User: The target is a DUF7344 domain-containing protein from Halobacteriales: MSGRTTGLAAWPSTADDADRLFAALGSASRREALAELGRRDDPAEVADLAASLAESTDRPDDADEVAVRLWHIDLPKLADLGLVTVDYGTRVAELTPDGRHAAAVTARHENGQ

The starting nanobody is: QVQLQESGGGLVQAGGSLRLSCAASGNTFSTNWVGWYRQAPGKEREFVAAISKSGSTYYADSVKGRFTISRDNAKNTVYLQMNSLKPEDTAVYYCASGMGRYWGQGTQVTVSS

Predicted starting complex, target first:
Amino acid sequence: MSGRTTGLAAWPSTADDADRLFAALGSASRREALAELGRRDDPAEVADLAASLAESTDRPDDADEVAVRLWHIDLPKLADLGLVTVDYGTRVAELTPDGRHAAAVTARHENGQ
Amino acid sequence: QVQLQESGGGLVQAGGSLRLSCAASGNTFSTNWVGWYRQAPGKEREFVAAISKSGSTYYADSVKGRFTISRDNAKNTVYLQMNSLKPEDTAVYYCASGMGRYWGQGTQVTVSS
């Protein structure tokens, strides 16, 4: 009985897709954001995403620091790569189909212990 | 409610400097990050710099090394020191808070060659 690995073989399927994946994974904060979005079934409010990511540290006041980085750096970069969309009116981020594939790759590497 | 007022724009020769100020009214300013953005005619608004409530700073690649963001929480004011200005820096500069919920009216910066 095969696992759920066949989706990874279907993406990245081009050199451009591979380049986008590499760019997304080149930053720990981008990898963490992508993986967290992948754990969610629904679009995420950016403040909630930041709070969830900040819980993985020993510093409870990190949520503002994570939020400022997400809003100005990480989410815009992921959007430029075509991996997320951001609705600036509702302040919600959501994976694109390519982003869902990239998140699955990221989750296996981060959780493969 | 937070109200934001930019000032300090103007006409300057290439290579020159300007300092922009973003003064906030309202008692929640000092608890959130503030960002500077700019928009040239016919172009999309782009991120310039941001500063967290604790003072961590973030810059777009195009301005790193030339622009410095700082804040004075006692005065509820954020500053953008812009050095080594280029004609490409010509734009209306906006400050924003609340992840884009609150925006100033903008201040024009024009850099002549």
């Amino acid at each position: 009985m095969s696992g759920r690995t066949t989706g990874l073989a279907a993406w990245p399927s081009t050199a451009d897709d591979a380049d986008r994946l590499f760019a997304a994974l080149g930053s720990a904060s981008r990898r963490e954001a992508l993986a967290e979005l992948g754990r969610r079934d629904d679009p995420a409010e950016v403040a909630d995403l930041a709070a969830s990511l900040a819980e993985s540290t020993d510093r409870p006041d990190d949520a503002d620091e994570v939020a400022v980085r997400l809003w100005h750096i990480d989410l815009p970069k992921l959007a430029d790569l075509g991996l997320v969309t951001v609705d600036y009116g509702t302040r919600v981020a959501e994976l694109t189909p390519d982003g869902r594939h990239a998140a699955a790759v990221t989750a296996r590497h981060e959780n493969g212990q | 409610q937070v109200q934001l007022q930019e000032s300090g724009g103007g006409l300057v020769q290439a290579g020159g400097s300007l300092r922009l100020s973003c003064a906030a009214s309202g008692n929640t300013f000092s608890t959130n990050w503030v960002g500077w953005y700019r928009q040239a005619p016919g172009k999309e608004r782009e991120f310039v710099a941001a500063i967290s409530k604790s003072g961590s700073t973030y810059y777009a690649d195009s301005v790193k090394g030339r622009f410095t963001i700082s804040r004075d929480n006692a005065k509820n004011t954020v500053y953008l020191q812009m050095n080594s200005l280029k004609p490409e820096d010509t734009a209306v500069y906006y400050c924003a808070s609340g992840m884009g919920r609150y925006w100033g009216q903008g201040t024009q910066v024009t850099v002549s060659s």

Where do they meet?

Expert: Mainly along the target's helical stretch from Asp64 to Ile73, plus its Val46 and Arg91. The nanobody uses all three CDR loops and some framework, numbered sequentially rather than by an antibody scheme. All structures and outcomes here are computed, not measured.

User: What do A50R and M99Q do?

Expert: They are expected to hurt badly. The binder's Ala50 rests against target His72, and its Met99 against target Val46, Ala47, Trp71 and Arg91. The variant cannot be placed reliably. Crowding or lost hydrophobic contact could be responsible, and the start remains the incumbent.

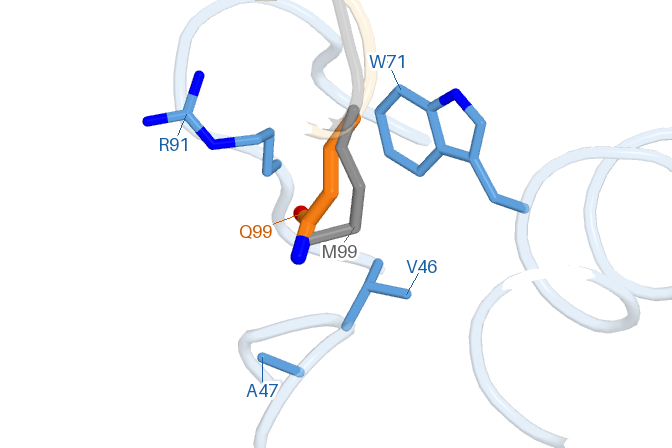
M99Q overlaid on the earlier pose, with the old side chain gray, the new orange, and target Val46, Ala47, Trp71 and Arg91 blue. Only one of the repeated predictions is pictured each time, with dashes for its possible hydrogen bonds; the discussion ignores those that don't recur across predictions.

User: And T31K with S54K?

Expert: Predicted binding is about unchanged, so neither is kept. Binder position 31 grazes target Asp64 either way. Position 54 trades a hydrogen bond to target Glu65 for a salt bridge to Asp62, perhaps an even exchange.

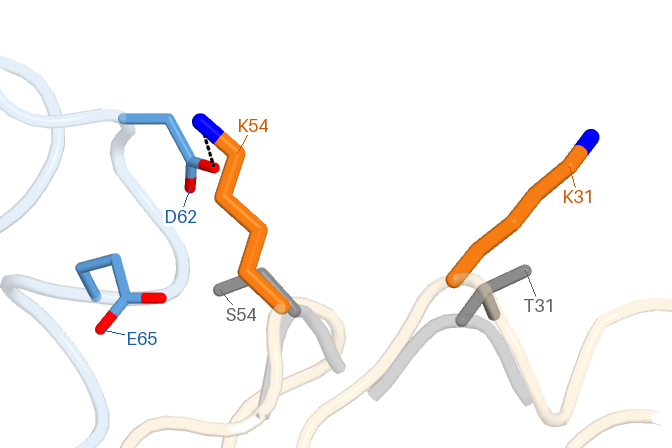
S54K and T31K with target Asp62 and Glu65.

User: What about W33S, Y58F and M99L?

Expert: This is expected to be a stronger binder, and becomes the incumbent. In CDR1, Ser33 gives up tryptophan's packing against target Ala67, Val68, Trp71 and His72. In CDR2, Phe58 loses a hydrogen bond to target Glu65 but reaches Ile73, while CDR3's Leu99 settles on target Trp71. With so much contact lost, the gain has no obvious explanation.

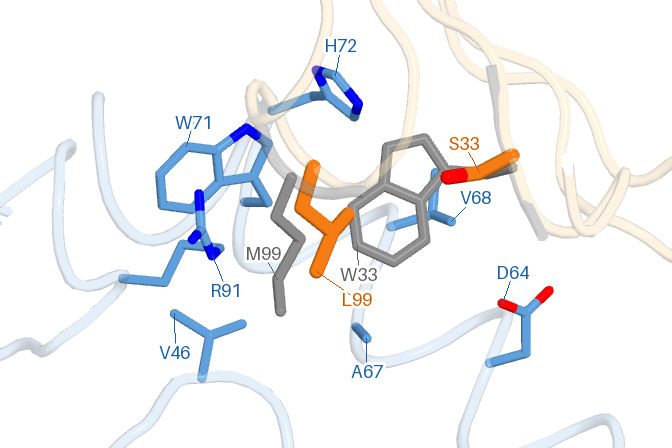
M99L and W33S around target Val68, Trp71 and His72.

User: How do S33A, S56A and F58A compare?

Expert: A much weaker binder is expected, with no dependable pose. Alanines remove the binder's Ser56 hydroxyl, which bonds to target Glu65, and its Phe58 ring, which covers target Val68, Arg69 and Ile73. Either loss may matter.

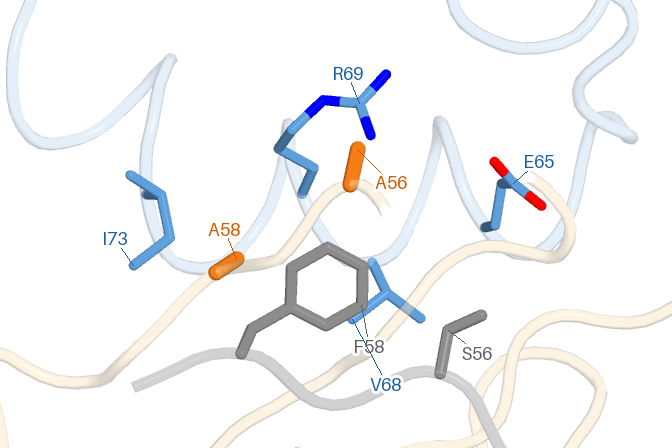
F58A and S56A with target Glu65, Val68, Arg69 and Ile73.

User: Suppose the step is S52V, K53L and Y59F.

Expert: That is expected to hurt greatly. The binder's Ser52 and Lys53 lie against target Glu65 and Asp64, and its Tyr59 skims target Ile73. The new arrangement is uncertain, but greasy side chains plausibly suit those acids poorly.

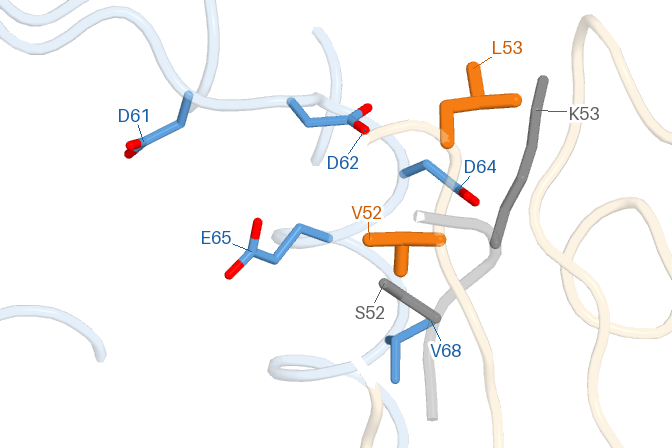
S52V and K53L near target Asp62, Asp64 and Glu65.

User: Y59K and L99I?

Expert: Binding is predicted to be far weaker, and the docking is unresolved. Isoleucine branches closer to the backbone than leucine and may fit target Trp71 less well, though losing the binder's peripheral Tyr59 could also contribute.

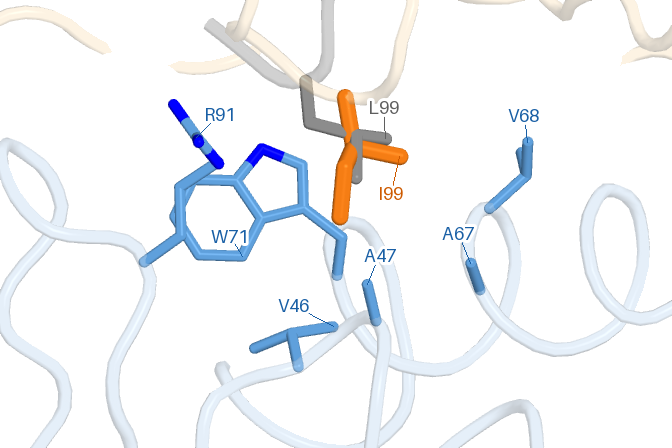
L99I among target Val46, Val68, Trp71 and Arg91.

User: What happens with G35M and G100P?

Expert: These replacements are expected to hurt severely. The binder's Gly35 only brushes target His72, and its Gly100 target Trp71 and Arg91. No trustworthy complex emerges; methionine may lack room, or proline may restrict CDR3.

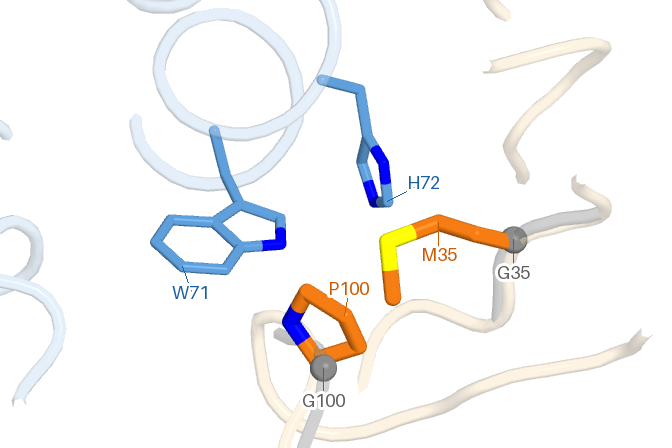
G100P and G35M overlaid on the earlier pose, by target Trp71 and His72.

User: And F58Y, L99V and G100P together?

Expert: The variant is expected to be a much weaker binder and has no settled placement. Tyr58 was compatible with the starting pose, so suspicion falls more on the proline, or on valine's shorter reach toward target Trp71.

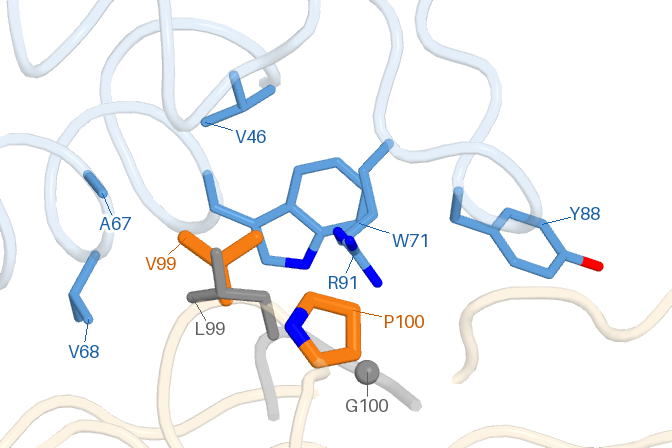
L99V and G100P with target Val68, Trp71 and Arg91.

User: How about A50Y, G100M and R101H?

Expert: They are expected to hurt a great deal. Replacing the binder's Arg101 should ease repulsion from target Arg91, but the other replacements add bulk beside target His72 and Trp71. Crowding is only a guess without a reliable structure.

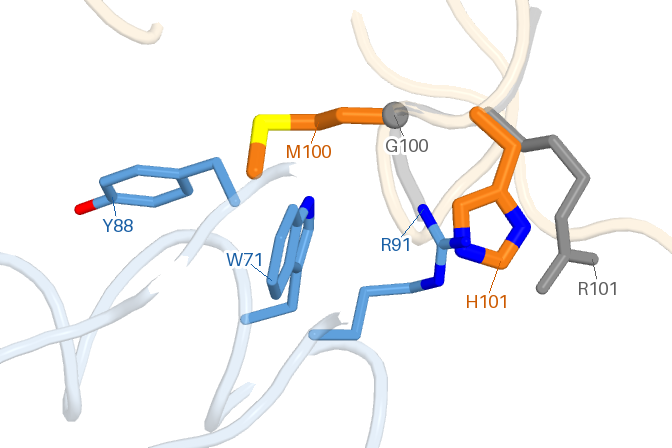
G100M and R101H overlaid on the earlier pose, near target Trp71, Tyr88 and Arg91.

User: What of L99Y with R101E?

Expert: A far weaker binder is expected. The binder's Tyr99 contacts target Val68, Trp71 and Arg91, with a backbone hydrogen bond to the last. However, its Glu101 hardly reaches that arginine, and its Ser54 loses the bond to target Glu65. Extra contacts and opposite charges need not add up to a better fit.

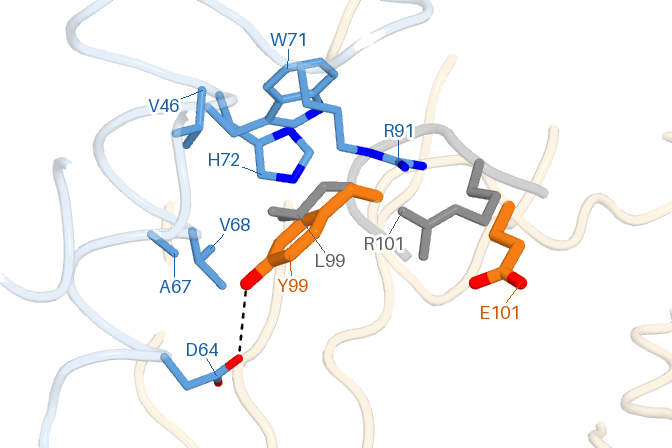
L99Y and R101E beside target Val68, Trp71 and Arg91.

User: What about S56H with G100N?

Expert: A far stronger binder is expected, and it becomes the incumbent. The binder's His56 preserves the hydrogen bond to target Glu65. Its Asn100 lies against target Trp71, which glycine only grazed, and both Asn100 and Leu99 gain backbone hydrogen bonds to target Arg91. Firmer CDR3 anchoring may outweigh the loss of binder Ser54's bond to target Glu65, though neither replacement is tested alone.

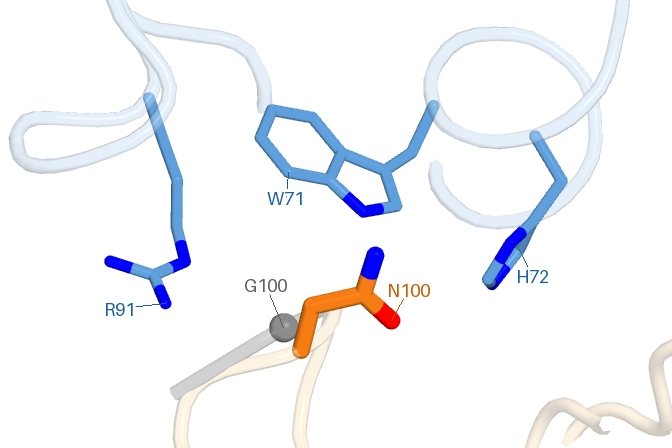
G100N with target Trp71, His72 and Arg91.

User: From there, Y59F and N100Y?

Expert: This step is expected to hurt heavily, leaving the pose undetermined. The binder's Tyr59 is marginal to the interface, whereas a large ring at position 100 might disrupt the contacts with target Trp71 and Arg91.

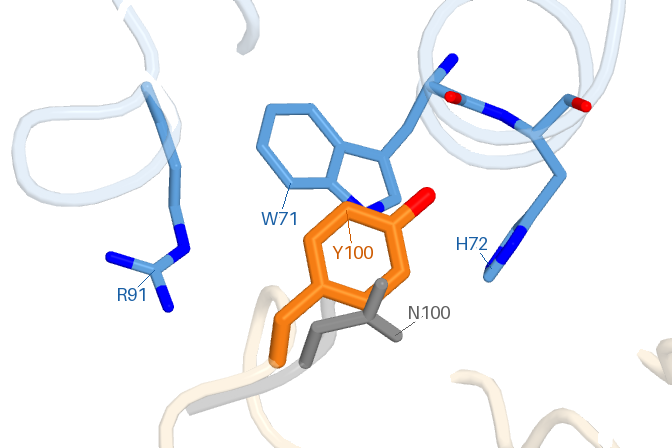
N100Y overlaid on the earlier pose, beside target Trp71, His72 and Arg91.

User: How do F58M, Y59I and L99P fare?

Expert: Expected binding is much weaker. The nanobody shifts, and its Met58 retains only target Arg69. Its Pro99, lacking a backbone NH, meets target Trp71, Pro76 and Tyr88 without leucine's hydrogen bonds. New CDR1 bonds to target His72 and Arg91 apparently cannot offset this and the lost CDR2 bonds to target Asp64 and Glu65.

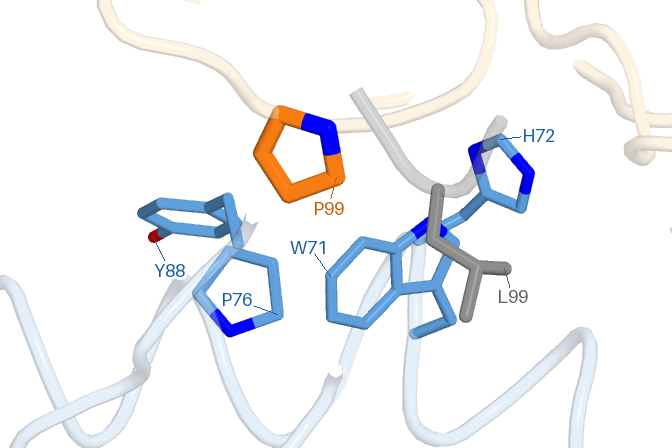
L99P, with the old binder overlaid on the new pose, near target Trp71, Pro76 and Tyr88.

User: S54E and L99V?

Expert: The pair is expected to hurt sharply, and gives no credible docking. Glutamate brings negative charge near target Asp64, while valine may fail to reproduce leucine's fit against target Val68 and Trp71.

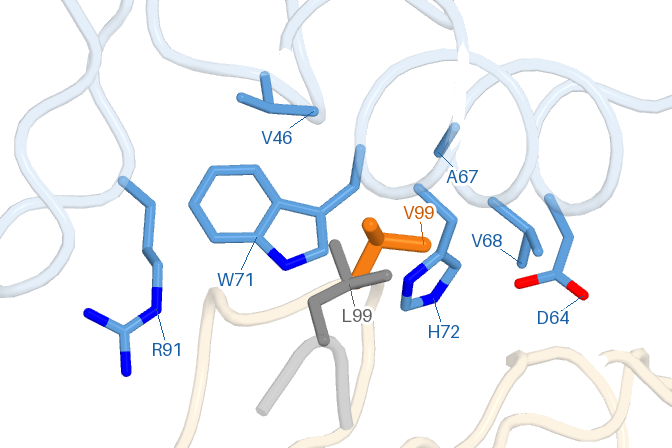
L99V among target Val68, Trp71 and Arg91.

User: What comes of A50T, Y59H and L99Y?

Expert: This is expected to be a much weaker binder. Its contacts cannot be assigned, but threonine might crowd target His72, and tyrosine may be too bulky for leucine's place by target Trp71.

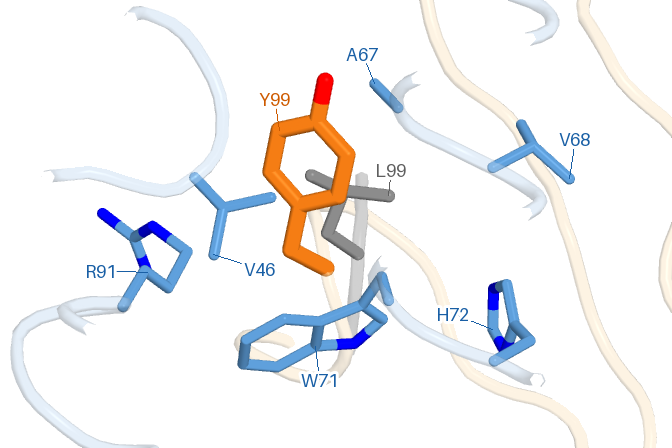
L99Y with target Val68, Trp71 and His72.

User: And K53R with H56T?

Expert: They are expected to make little difference, so the incumbent stays. The binder's Arg53 keeps the backbone hydrogen bond to target Asp64, and its Thr56 still bonds to target Glu65. Some packing against target Asp64 and Val68 goes, seemingly at little cost.

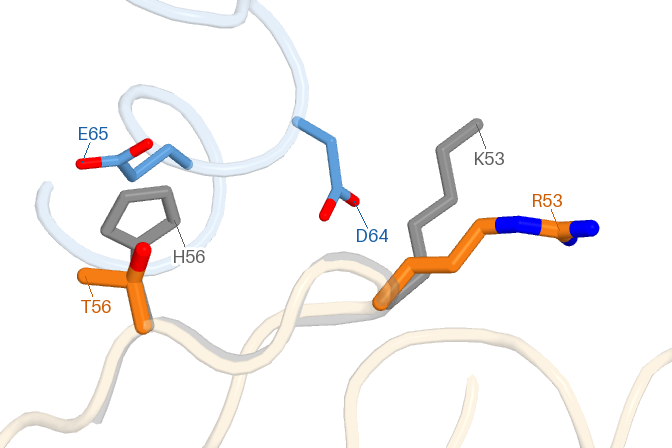
H56T and K53R with target Asp64 and Glu65.

User: What do G98F and N100T do?

Expert: They are expected to hurt considerably, with no clear binding mode. Phenylalanine adds bulk where glycine just touched target Arg91, and branched threonine may disturb the backbone bond that the binder's Asn100 makes to it.

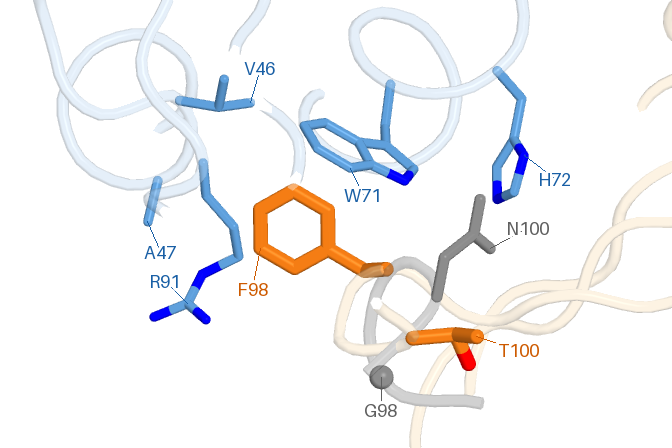
G98F and N100T near target Val46, Trp71 and Arg91.

User: And F58G, L99I and R101I?

Expert: Far weaker binding is expected, and the geometry is uncertain. Glycine strips away the ring lying on target Glu65, Val68 and Arg69, while the isoleucines alter side chains facing target Trp71 and Arg91. Both loops may suffer.

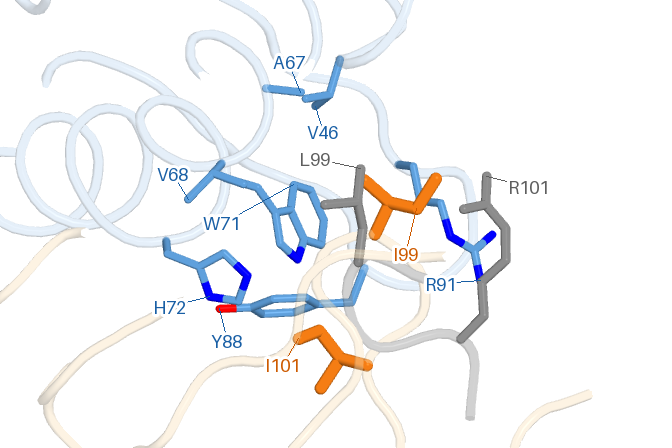
L99I and R101I around target Val68, Trp71 and Arg91.

User: Which design is best overall?

Expert: The one carrying W33S, S56H, Y58F, M99L and G100N, expected to be a much stronger binder than the start: QVQLQESGGGLVQAGGSLRLSCAASGNTFSTNSVGWYRQAPGKEREFVAAISKSGHTFYADSVKGRFTISRDNAKNTVYLQMNSLKPEDTAVYYCASGLNRYWGQGTQVTVSS

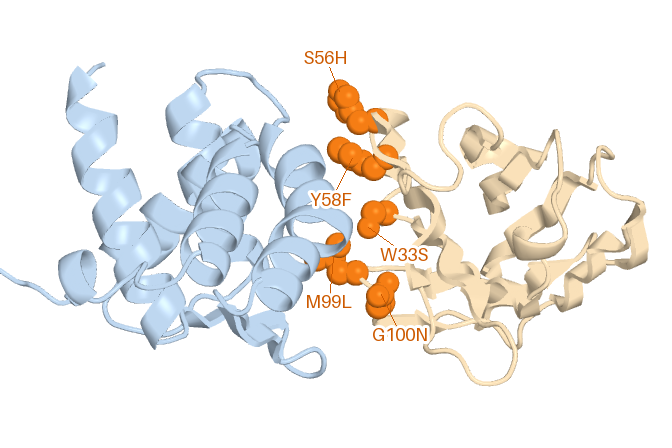
The final complex, with the target pale blue, the binder pale orange and the changed side chains as orange spheres.

User: What does this target want from a binder?

Expert: The predictions favor a CDR3 with Leu99 and Asn100, lying against target Trp71 and making backbone hydrogen bonds to target Arg91. In CDR2 they favor Phe58 over target Val68 and Arg69, a hydrogen-bonding histidine or threonine at 56 for target Glu65, and lysine or arginine at 53 beside target Asp64. The binder's Tyr37, Phe47 and small Ala50 surround target His72.

They disfavor variants that enlarge binder position 50, remove the ring at 58, put greasy or acidic residues by the target's acidic patch, or swap Leu99 for valine, isoleucine, proline or tyrosine. Those replacements all come in combinations, so each individual warning is an inference.